Changes to an antibody Fv against a Pseudomonas M10 family metallopeptidase C-terminal domain-containing protein

Target sequence: LRGGGGADVFVYDKASDSTVANADLITDFVSGRDRIDLTGLSQDTRTQLRLVHAYTGRAGDTVVRFNAYSNRYFVAIDLTGDGQTDFLLKSTRVIRPQDISGLTTSRYASG

Starting Fv, numbered sequentially along each chain: VH: EVQLVESGGGLIQPGGSLRLSCAASGLNIGKFDFSWVRQAPGKGLEWVSVLGDNGNAYYAGSVKGRFTISRDNSKNTLYLQMNSLRAEDTAVYYCARHNVFKRLYVWGQGTTVTVSS VL: DIQMTQSPSSLSASVGDRVTITCRASQSIGSYLNWYQQKPGKAPKLLIYAASRLQSGVPSRFSGSGSGTDFTLTISSLQPEDFATYYCQQTYGNLTTTFGPGTKVDIK

A model of the two together, with the target as the first chain:
Amino acid sequence: LRGGGGADVFVYDKASDSTVANADLITDFVSGRDRIDLTGLSQDTRTQLRLVHAYTGRAGDTVVRFNAYSNRYFVAIDLTGDGQTDFLLKSTRVIRPQDISGLTTSRYASG
Amino acid sequence: EVQLVESGGGLIQPGGSLRLSCAASGLNIGKFDFSWVRQAPGKGLEWVSVLGDNGNAYYAGSVKGRFTISRDNSKNTLYLQMNSLRAEDTAVYYCARHNVFKRLYVWGQGTTVTVSS
Amino acid sequence: DIQMTQSPSSLSASVGDRVTITCRASQSIGSYLNWYQQKPGKAPKLLIYAASRLQSGVPSRFSGSGSGTDFTLTISSLQPEDFATYYCQQTYGNLTTTFGPGTKVDIK
Repeated sequence: LRGGGGADVFVYDKASDSTVANADLITDFVSGRDRIDLTGLSQDTRTQLRLVHAYTGRAGDTVVRFNAYSNRYFVAIDLTGDGQTDFLLKSTRVIRPQDISGLTTSRYASG
Repeated sequence: EVQLVESGGGLIQPGGSLRLSCAASGLNIGKFDFSWVRQAPGKGLEWVSVLGDNGNAYYAGSVKGRFTISRDNSKNTLYLQMNSLRAEDTAVYYCARHNVFKRLYVWGQGTTVTVSS
Repeated sequence: DIQMTQSPSSLSASVGDRVTITCRASQSIGSYLNWYQQKPGKAPKLLIYAASRLQSGVPSRFSGSGSGTDFTLTISSLQPEDFATYYCQQTYGNLTTTFGPGTKVDIK
């Protein structure tokens, strides 16, 4: 996916839009400028997406982290609550939780 | 259904070379991180190497410089090229898929390598 | 490299026993520790991730605890299918991972 000089919004409406088997890779994301919009995904799946450090077994658990093996930042979501990833998005550049629309965040690191 | 099937093991003399294959079905090998993990007879598990989905390779110190992990996406197959084999390389070799959290989630059944004179 | 040790190396136990296995890392690894079960002739199976999180489909009699350098796997009431070898694995190293030497749990 391309970026530009202006802010871009990467929209995901369905779980099938970026799966574990065929995860999208965003190569030009700019944290603080660009956004990932998951509001459609949340609505389609009827699942409130919430930021967690690790899956808890509840539907909507969302992890935003870095994988050093592949040098990839990722957004992973357990949409069904079985501890398995159902939606996976990758980026070559940092994604921060505040860049994501449709994600209920808390201050896990500060709490 | 995801399956990993290792092959290419056998009996080899010290100093010899052998290439292991791990054929994947039910997934695209280029989309995941994979490791080789070995187990010497009667011993525990030893991580050998990982290949990231971006093509970066990393090795345990005991095999670095002698082993090379690679893949061929058109054949959906992971490889481990093993050179300068030693008796301590004798083991069952498993290939296994990582998830993004580095957990080894899907394993093959292994292929046996025996290095002896 | 991060060295992993496990204790005991083997144990014998009866069905219904509480079994405790320990794993120690040579440096602090936070909670970046997994536990695997391996039965003879089979590939390993993930039981516990992130030190204490139960993998889907794993019976609740399995639990993990600890952080930093000392970790424990507990089986609250041993069942016949739990006789196996158990390995810890650190995933703290960015580019490397290591397993503990294993703990064999035998019947009786």

All structures and binding outcomes here are computed predictions, and none comes from a measurement.

The first mutant is heavy Y58H, in CDR-H2, where the tyrosine rests against target Y69. The change is predicted to improve affinity and enters the parent sequence. Histidine keeps the contact and adds a hydrogen bond to the backbone of target Y69, while light Y49 gains one to the backbone of target G83. The smaller ring probably helps by placing a polar nitrogen within reach of the main chain.

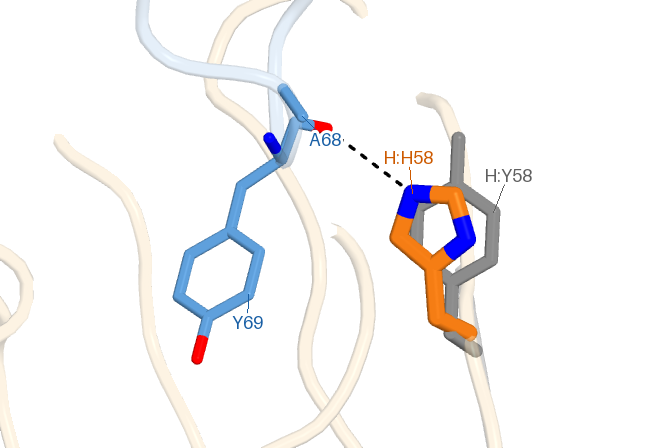
Heavy Y58H beside target A68 and Y69, with the old side chain in gray, the new one in orange and target residues in blue. Dashes in these pictures mark polar contacts in a single prediction; some don't hold up in repeat predictions, and the text doesn't count them.

Next is heavy D53N + light Y32V. The CDR-H2 aspartate forms salt bridges with target R72 and K90, and the CDR-L1 tyrosine lies against target R65. For predicted binding, the pair is highly detrimental, and the parent sequence stays. No reliable pose emerges. Asparagine keeps the shape of aspartate without its charge, a likely handicap between basic residues, but the shorter valine may also contribute.

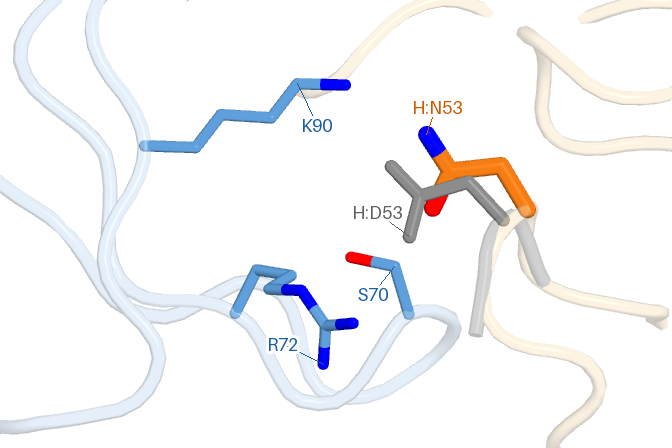
Heavy D53N with target S70, R72 and K90.

Heavy V100R + heavy K102R alters CDR-H3, where the valine touches target F74 and L88 and the lysine lies along target Y69. This mutant is predicted to engage the target far less tightly than the parent sequence and is dropped. It docks differently, with heavy R100 at target D17 and D24 and heavy R102 at target D13. A charged group probably suits the valine's hydrophobic patch poorly, though neither change is tested alone. Salt bridges in the new pose do not make up for leaving the old one.

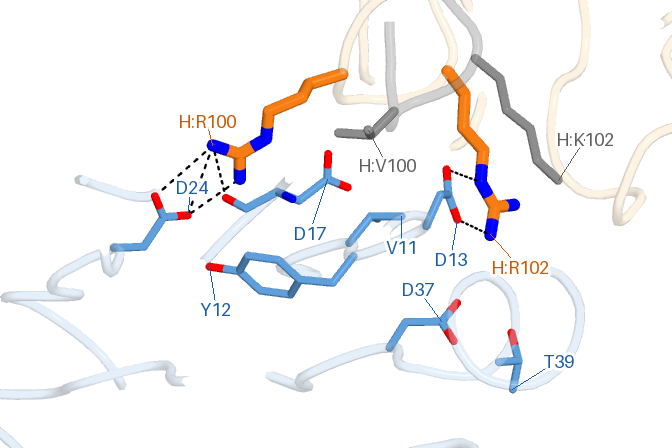
Heavy V100R + heavy K102R near target D13, D17 and D24, with the parent binder superimposed on the mutant's pose.

In heavy G30D + light Y32E, the CDR-H1 glycine has no persistent target contact, and the tyrosine is the one against target R65. Under these changes, predicted affinity moves upward, and both join the parent sequence. Light E32 forms a salt bridge with target R65, while heavy D30 still makes no lasting contact. Charge pairing is a plausible explanation, but an indirect effect of the aspartate cannot be excluded.

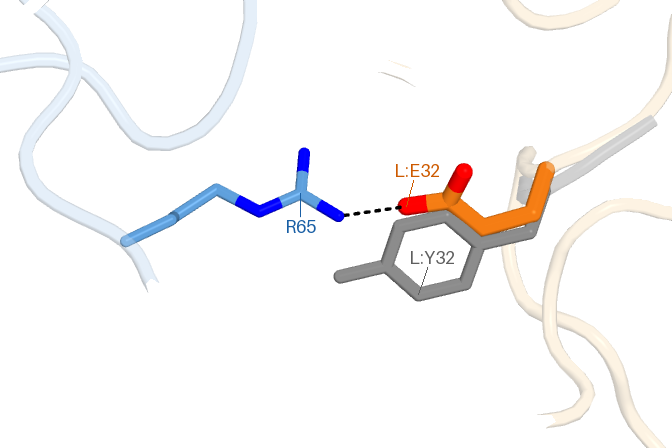
Light Y32E with target R65.

Heavy G52S + light N94Y replaces a CDR-H2 glycine that grazes target Y69 and S70 and a CDR-L3 asparagine that sits against target A68. Owing to this pair, the modelled complex weakens, so neither is kept. The serine presses on target Y69 and S70, and the tyrosine stays on target A68. Heavy N54 now reaches target R72, and heavy N56 and R103 hydrogen-bond to the backbones of target Y69 and G83, respectively. However, heavy K31 loses its backbone hydrogen bond to target K90. A side chain at heavy 52 may nudge the binder out of position, although the bulky tyrosine could share the blame.

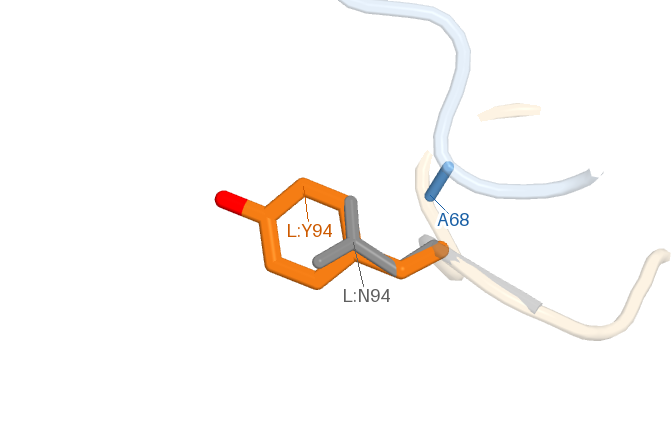
Light N94Y with target A68.

Heavy Y105D + light N94P changes a CDR-H3 tyrosine that only brushes target Q84, along with the same asparagine on target A68. The mutant's predicted association is favored over that of the parent sequence, and it becomes the new parent. The aspartate has no stable contact, and the proline only skims target A68 and Y69. Heavy V100 shifts from target F74 toward V20 and T85, and light E32 loses its salt bridge to target R65. These contacts do not readily explain the gain. Proline may stiffen its loop, but either change could be responsible.

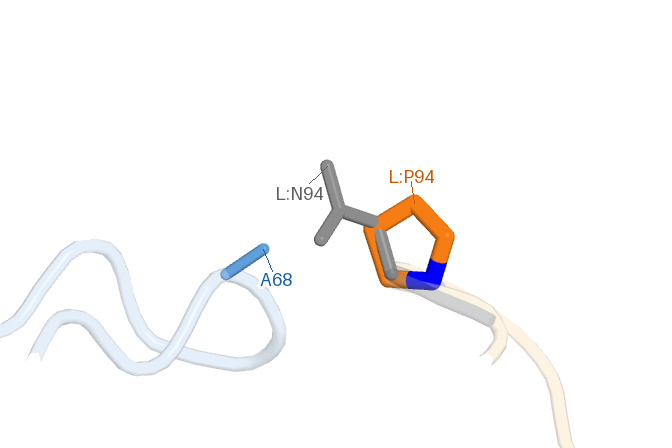
Light N94P with target A68.

Heavy F32G + heavy G52A involves the CDR-H1 phenylalanine covering target V20 and A21 and the glycine near target Y69 and S70. The pair is predicted to weaken affinity sharply and is discarded. Heavy G32 has no sustained contact, and heavy V100 also leaves target V20, so lost hydrophobic burial is a likely cost. The alanine meets target Y69 and S70. Heavy N54, N56 and R103 gain the same contacts as with serine at heavy 52, and the heavy K31 bond to target K90 again disappears. This repeat suggests that even a small side chain there displaces the interface.

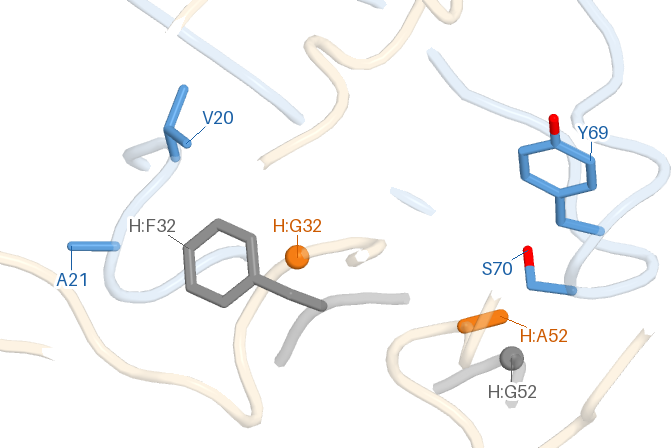
Heavy F32G + heavy G52A with target V20, A21, Y69 and S70.

Heavy D53E lengthens the acid paired with target R72 and K90. For predicted binding, the change is about neutral, and the parent sequence keeps aspartate. Glutamate preserves the salt bridges and adds packing against target K90. Taken with the asparagine mutant, this suggests that charge matters more than length here, perhaps because the flexible target side chains can adjust.

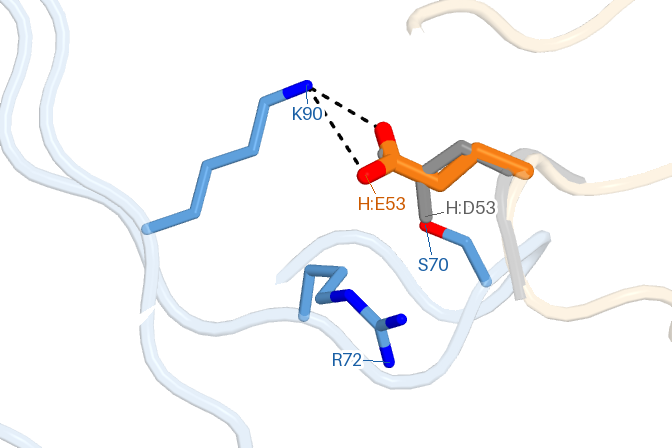
Heavy D53E with target S70, R72 and K90.

In heavy N54L + heavy F101I, the CDR-H2 asparagine hydrogen-bonds to the backbone of target S70, and the CDR-H3 phenylalanine nestles among target Y55, V63, R65 and F74. The mutant is expected to bind much less tightly than the parent sequence and is set aside. Its placement is too uncertain to assign contacts. Leucine's side chain cannot form the hydrogen bond, and branched isoleucine lacks the flat ring, so either loss could matter.

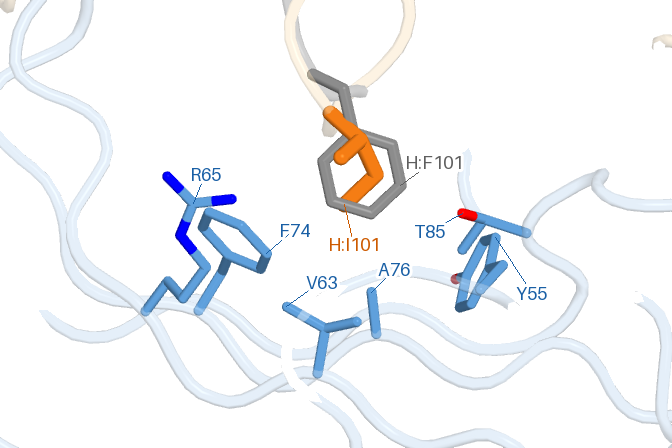
Heavy F101I with target Y55, V63, R65 and F74.

Heavy K31Q + light P94K replaces the CDR-H1 lysine whose backbone bonds to target K90 and the proline at the edge of target A68 and Y69. Predicted affinity hardly moves, and the parent sequence stands. Glutamine keeps the hydrogen bond, as expected for a main-chain interaction, and the new lysine remains peripheral. Neither side chain appears to carry much of the interface.

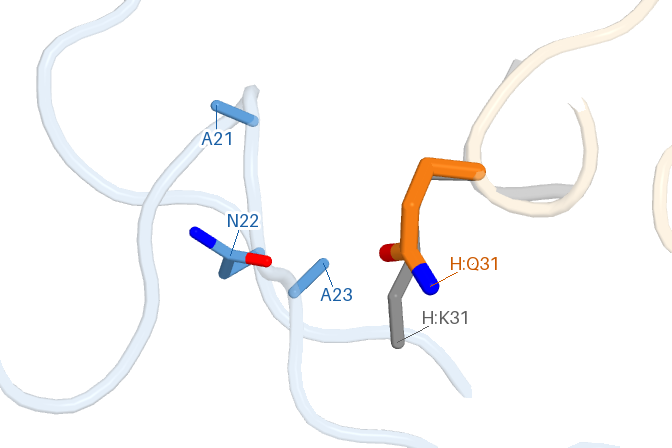
Heavy K31Q near target A21, N22 and A23.

Heavy V50F + light S56Q changes a CDR-H2 valine against target Y69 and a CDR-L2 serine in faint contact with target Q84. With this pair, the computed complex weakens greatly, and both changes are dropped. Phenylalanine touches target Y69 and S70, and glutamine settles on target Q84. The backbones of light G93 and T96 now hydrogen-bond to target Y69, but heavy D33 and H98 lose their hold on it, and light L95 leaves target A68. The large ring probably crowds target Y69 out of its seat, though the glutamine's share is unknown.

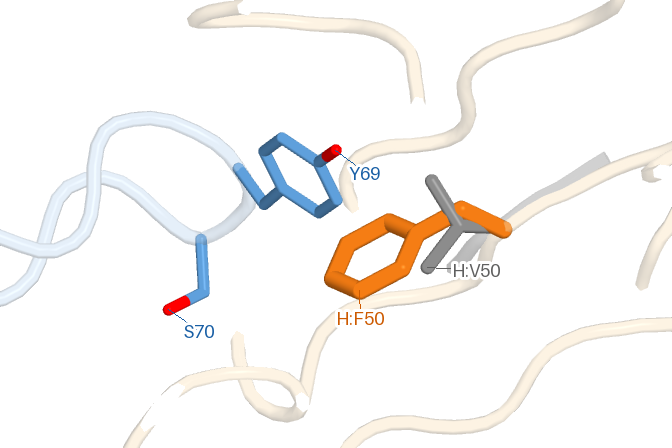
Heavy V50F with target Y69 and S70.

Heavy V50L is a smaller enlargement of the same valine beside target Y69. Predicted association is on par with the parent sequence, which retains valine. Leucine still touches target Y69, but heavy H58 no longer packs against that residue, and light L95 loses target A68. There seems to be room for slightly more aliphatic bulk, at the expense of neighboring contacts.

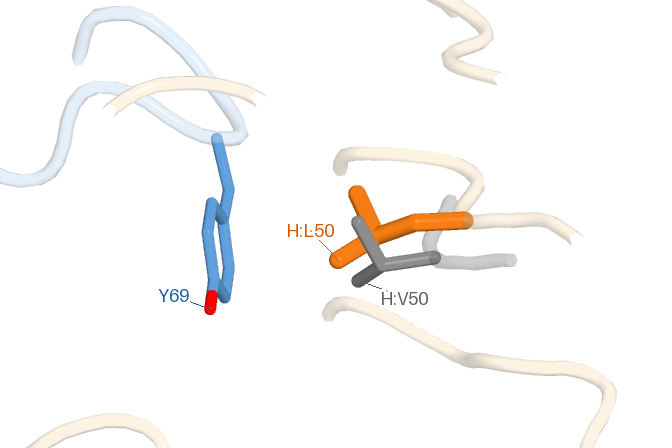
Heavy V50L with target Y69.

In heavy D33N + heavy F101Y, the CDR-H1 aspartate hydrogen-bonds to target N67 and touches Y69, while the phenylalanine fills the pocket at target Y55, V63, R65 and F74. These changes are predicted to reduce affinity severely and are not carried forward. No dependable pose is found. Although both look conservative, the amide may disrupt the local hydrogen bonding, or the added hydroxyl may not fit the pocket.

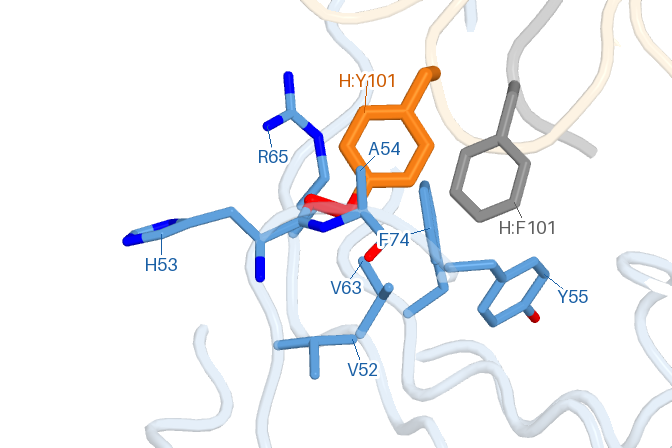
Heavy F101Y with target Y55, V63, R65 and F74.

Heavy D33I changes that aspartate alone, at its contact with target N67 and Y69. For modelled binding, it is detrimental, and the aspartate stays. Isoleucine lies against target Y69 and S70 but cannot make the side-chain bond to N67. Heavy D53 trades its salt bridge with target R72 for a hydrogen bond to S70, and heavy H58 loses its bond to the target Y69 backbone. Heavy V100 gains a backbone bond to target N67 and contact with F74, evidently without compensating. The aspartate probably keeps the surrounding polar contacts aligned.

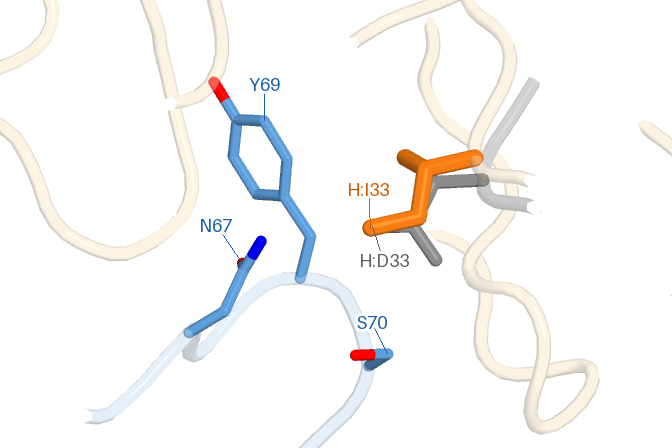
Heavy D33I with target N67, Y69 and S70.

Heavy F101L + light T97A pairs the pocket phenylalanine with a CDR-L3 threonine that scarcely reaches target Y69. The mutant is predicted to engage the target less tightly than the parent sequence and is not kept. Leucine holds target Y55 and F74 but loses V63 and R65, while the alanine remains marginal. Light E32 regains its salt bridge to target R65 and light R53 touches target T56, while heavy D53 packs less against target R72. Incomplete filling of the pocket is the likelier cause, though it is not isolated.

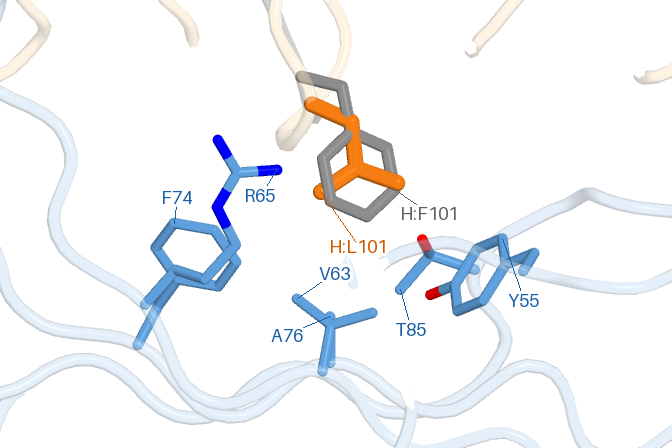
Heavy F101L with target Y55, V63, R65 and F74.

Light P94E replaces the proline bordering target A68 and Y69. Predicted affinity stays about level, so the proline remains. Glutamate makes equally little contact. Heavy V100 returns to target F74 from V20 and T85, light E32 pairs with target R65, and light R53 hydrogen-bonds to the backbone of target T56. These arrangements appear roughly equivalent. Since lysine and glutamate are both tolerated at light 94, proline's rigidity is unlikely to be essential.

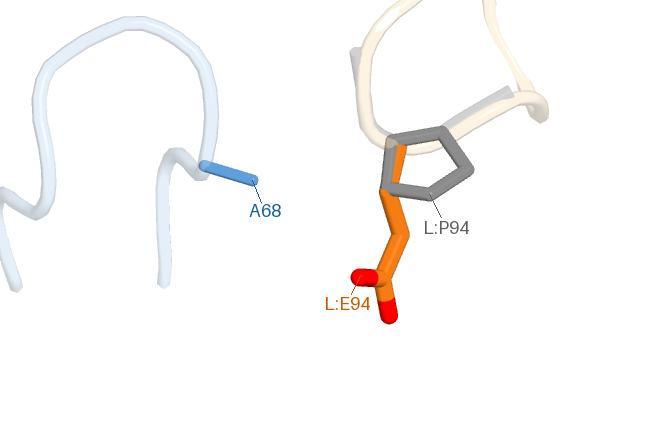
Light P94E with target A68.

The best design is the starting Fv with heavy G30D + heavy Y58H + heavy Y105D + light Y32E + light N94P. It is predicted to bind far better than the start, with a confidently modelled interface.

Final sequence: VH: EVQLVESGGGLIQPGGSLRLSCAASGLNIDKFDFSWVRQAPGKGLEWVSVLGDNGNAHYAGSVKGRFTISRDNSKNTLYLQMNSLRAEDTAVYYCARHNVFKRLDVWGQGTTVTVSS VL: DIQMTQSPSSLSASVGDRVTITCRASQSIGSELNWYQQKPGKAPKLLIYAASRLQSGVPSRFSGSGSGTDFTLTISSLQPEDFATYYCQQTYGPLTTTFGPGTKVDIK

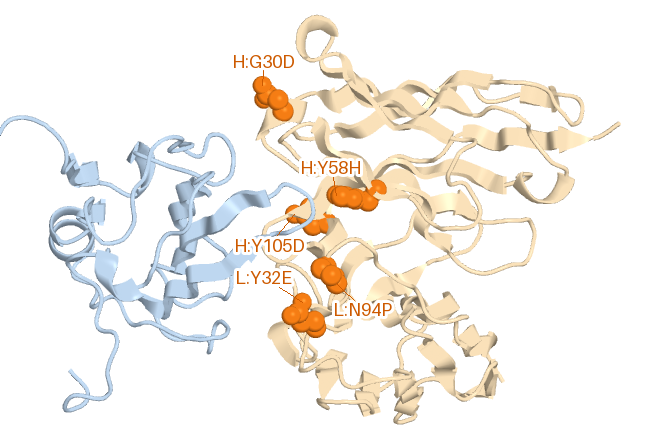
The whole final complex, with the target in pale blue, the binder in pale orange and side chains that differ from the start as orange spheres.

The predictions favor a binder that cradles target Y69 with heavy D33, V50, H58, H98 and K102. That means aspartate at heavy 33 to bond with target N67, histidine at heavy 58 to reach the target backbone, and a modest aliphatic residue at heavy 50. Heavy 53 is best kept acidic for target R72 and K90, and heavy N54 supplies a hydrogen bond to the target S70 backbone. The hydrophobic anchors are heavy F101 among target Y55, V63, R65 and F74, heavy V100 on target L88 and its neighbors, and heavy F32 over target V20 and A21. Glutamate at light 32 is compatible with target R65, although its salt bridge comes and goes, and heavy 31 and light 94 tolerate some variety.

The predictions disfavor isoleucine at heavy 33. With less certainty, because the evidence comes from paired changes, they also argue against a side chain at heavy 52, an aromatic ring at heavy 50, loss of charge at heavy 53, arginine at heavy 100, and replacement of the phenylalanine at heavy 32 or 101.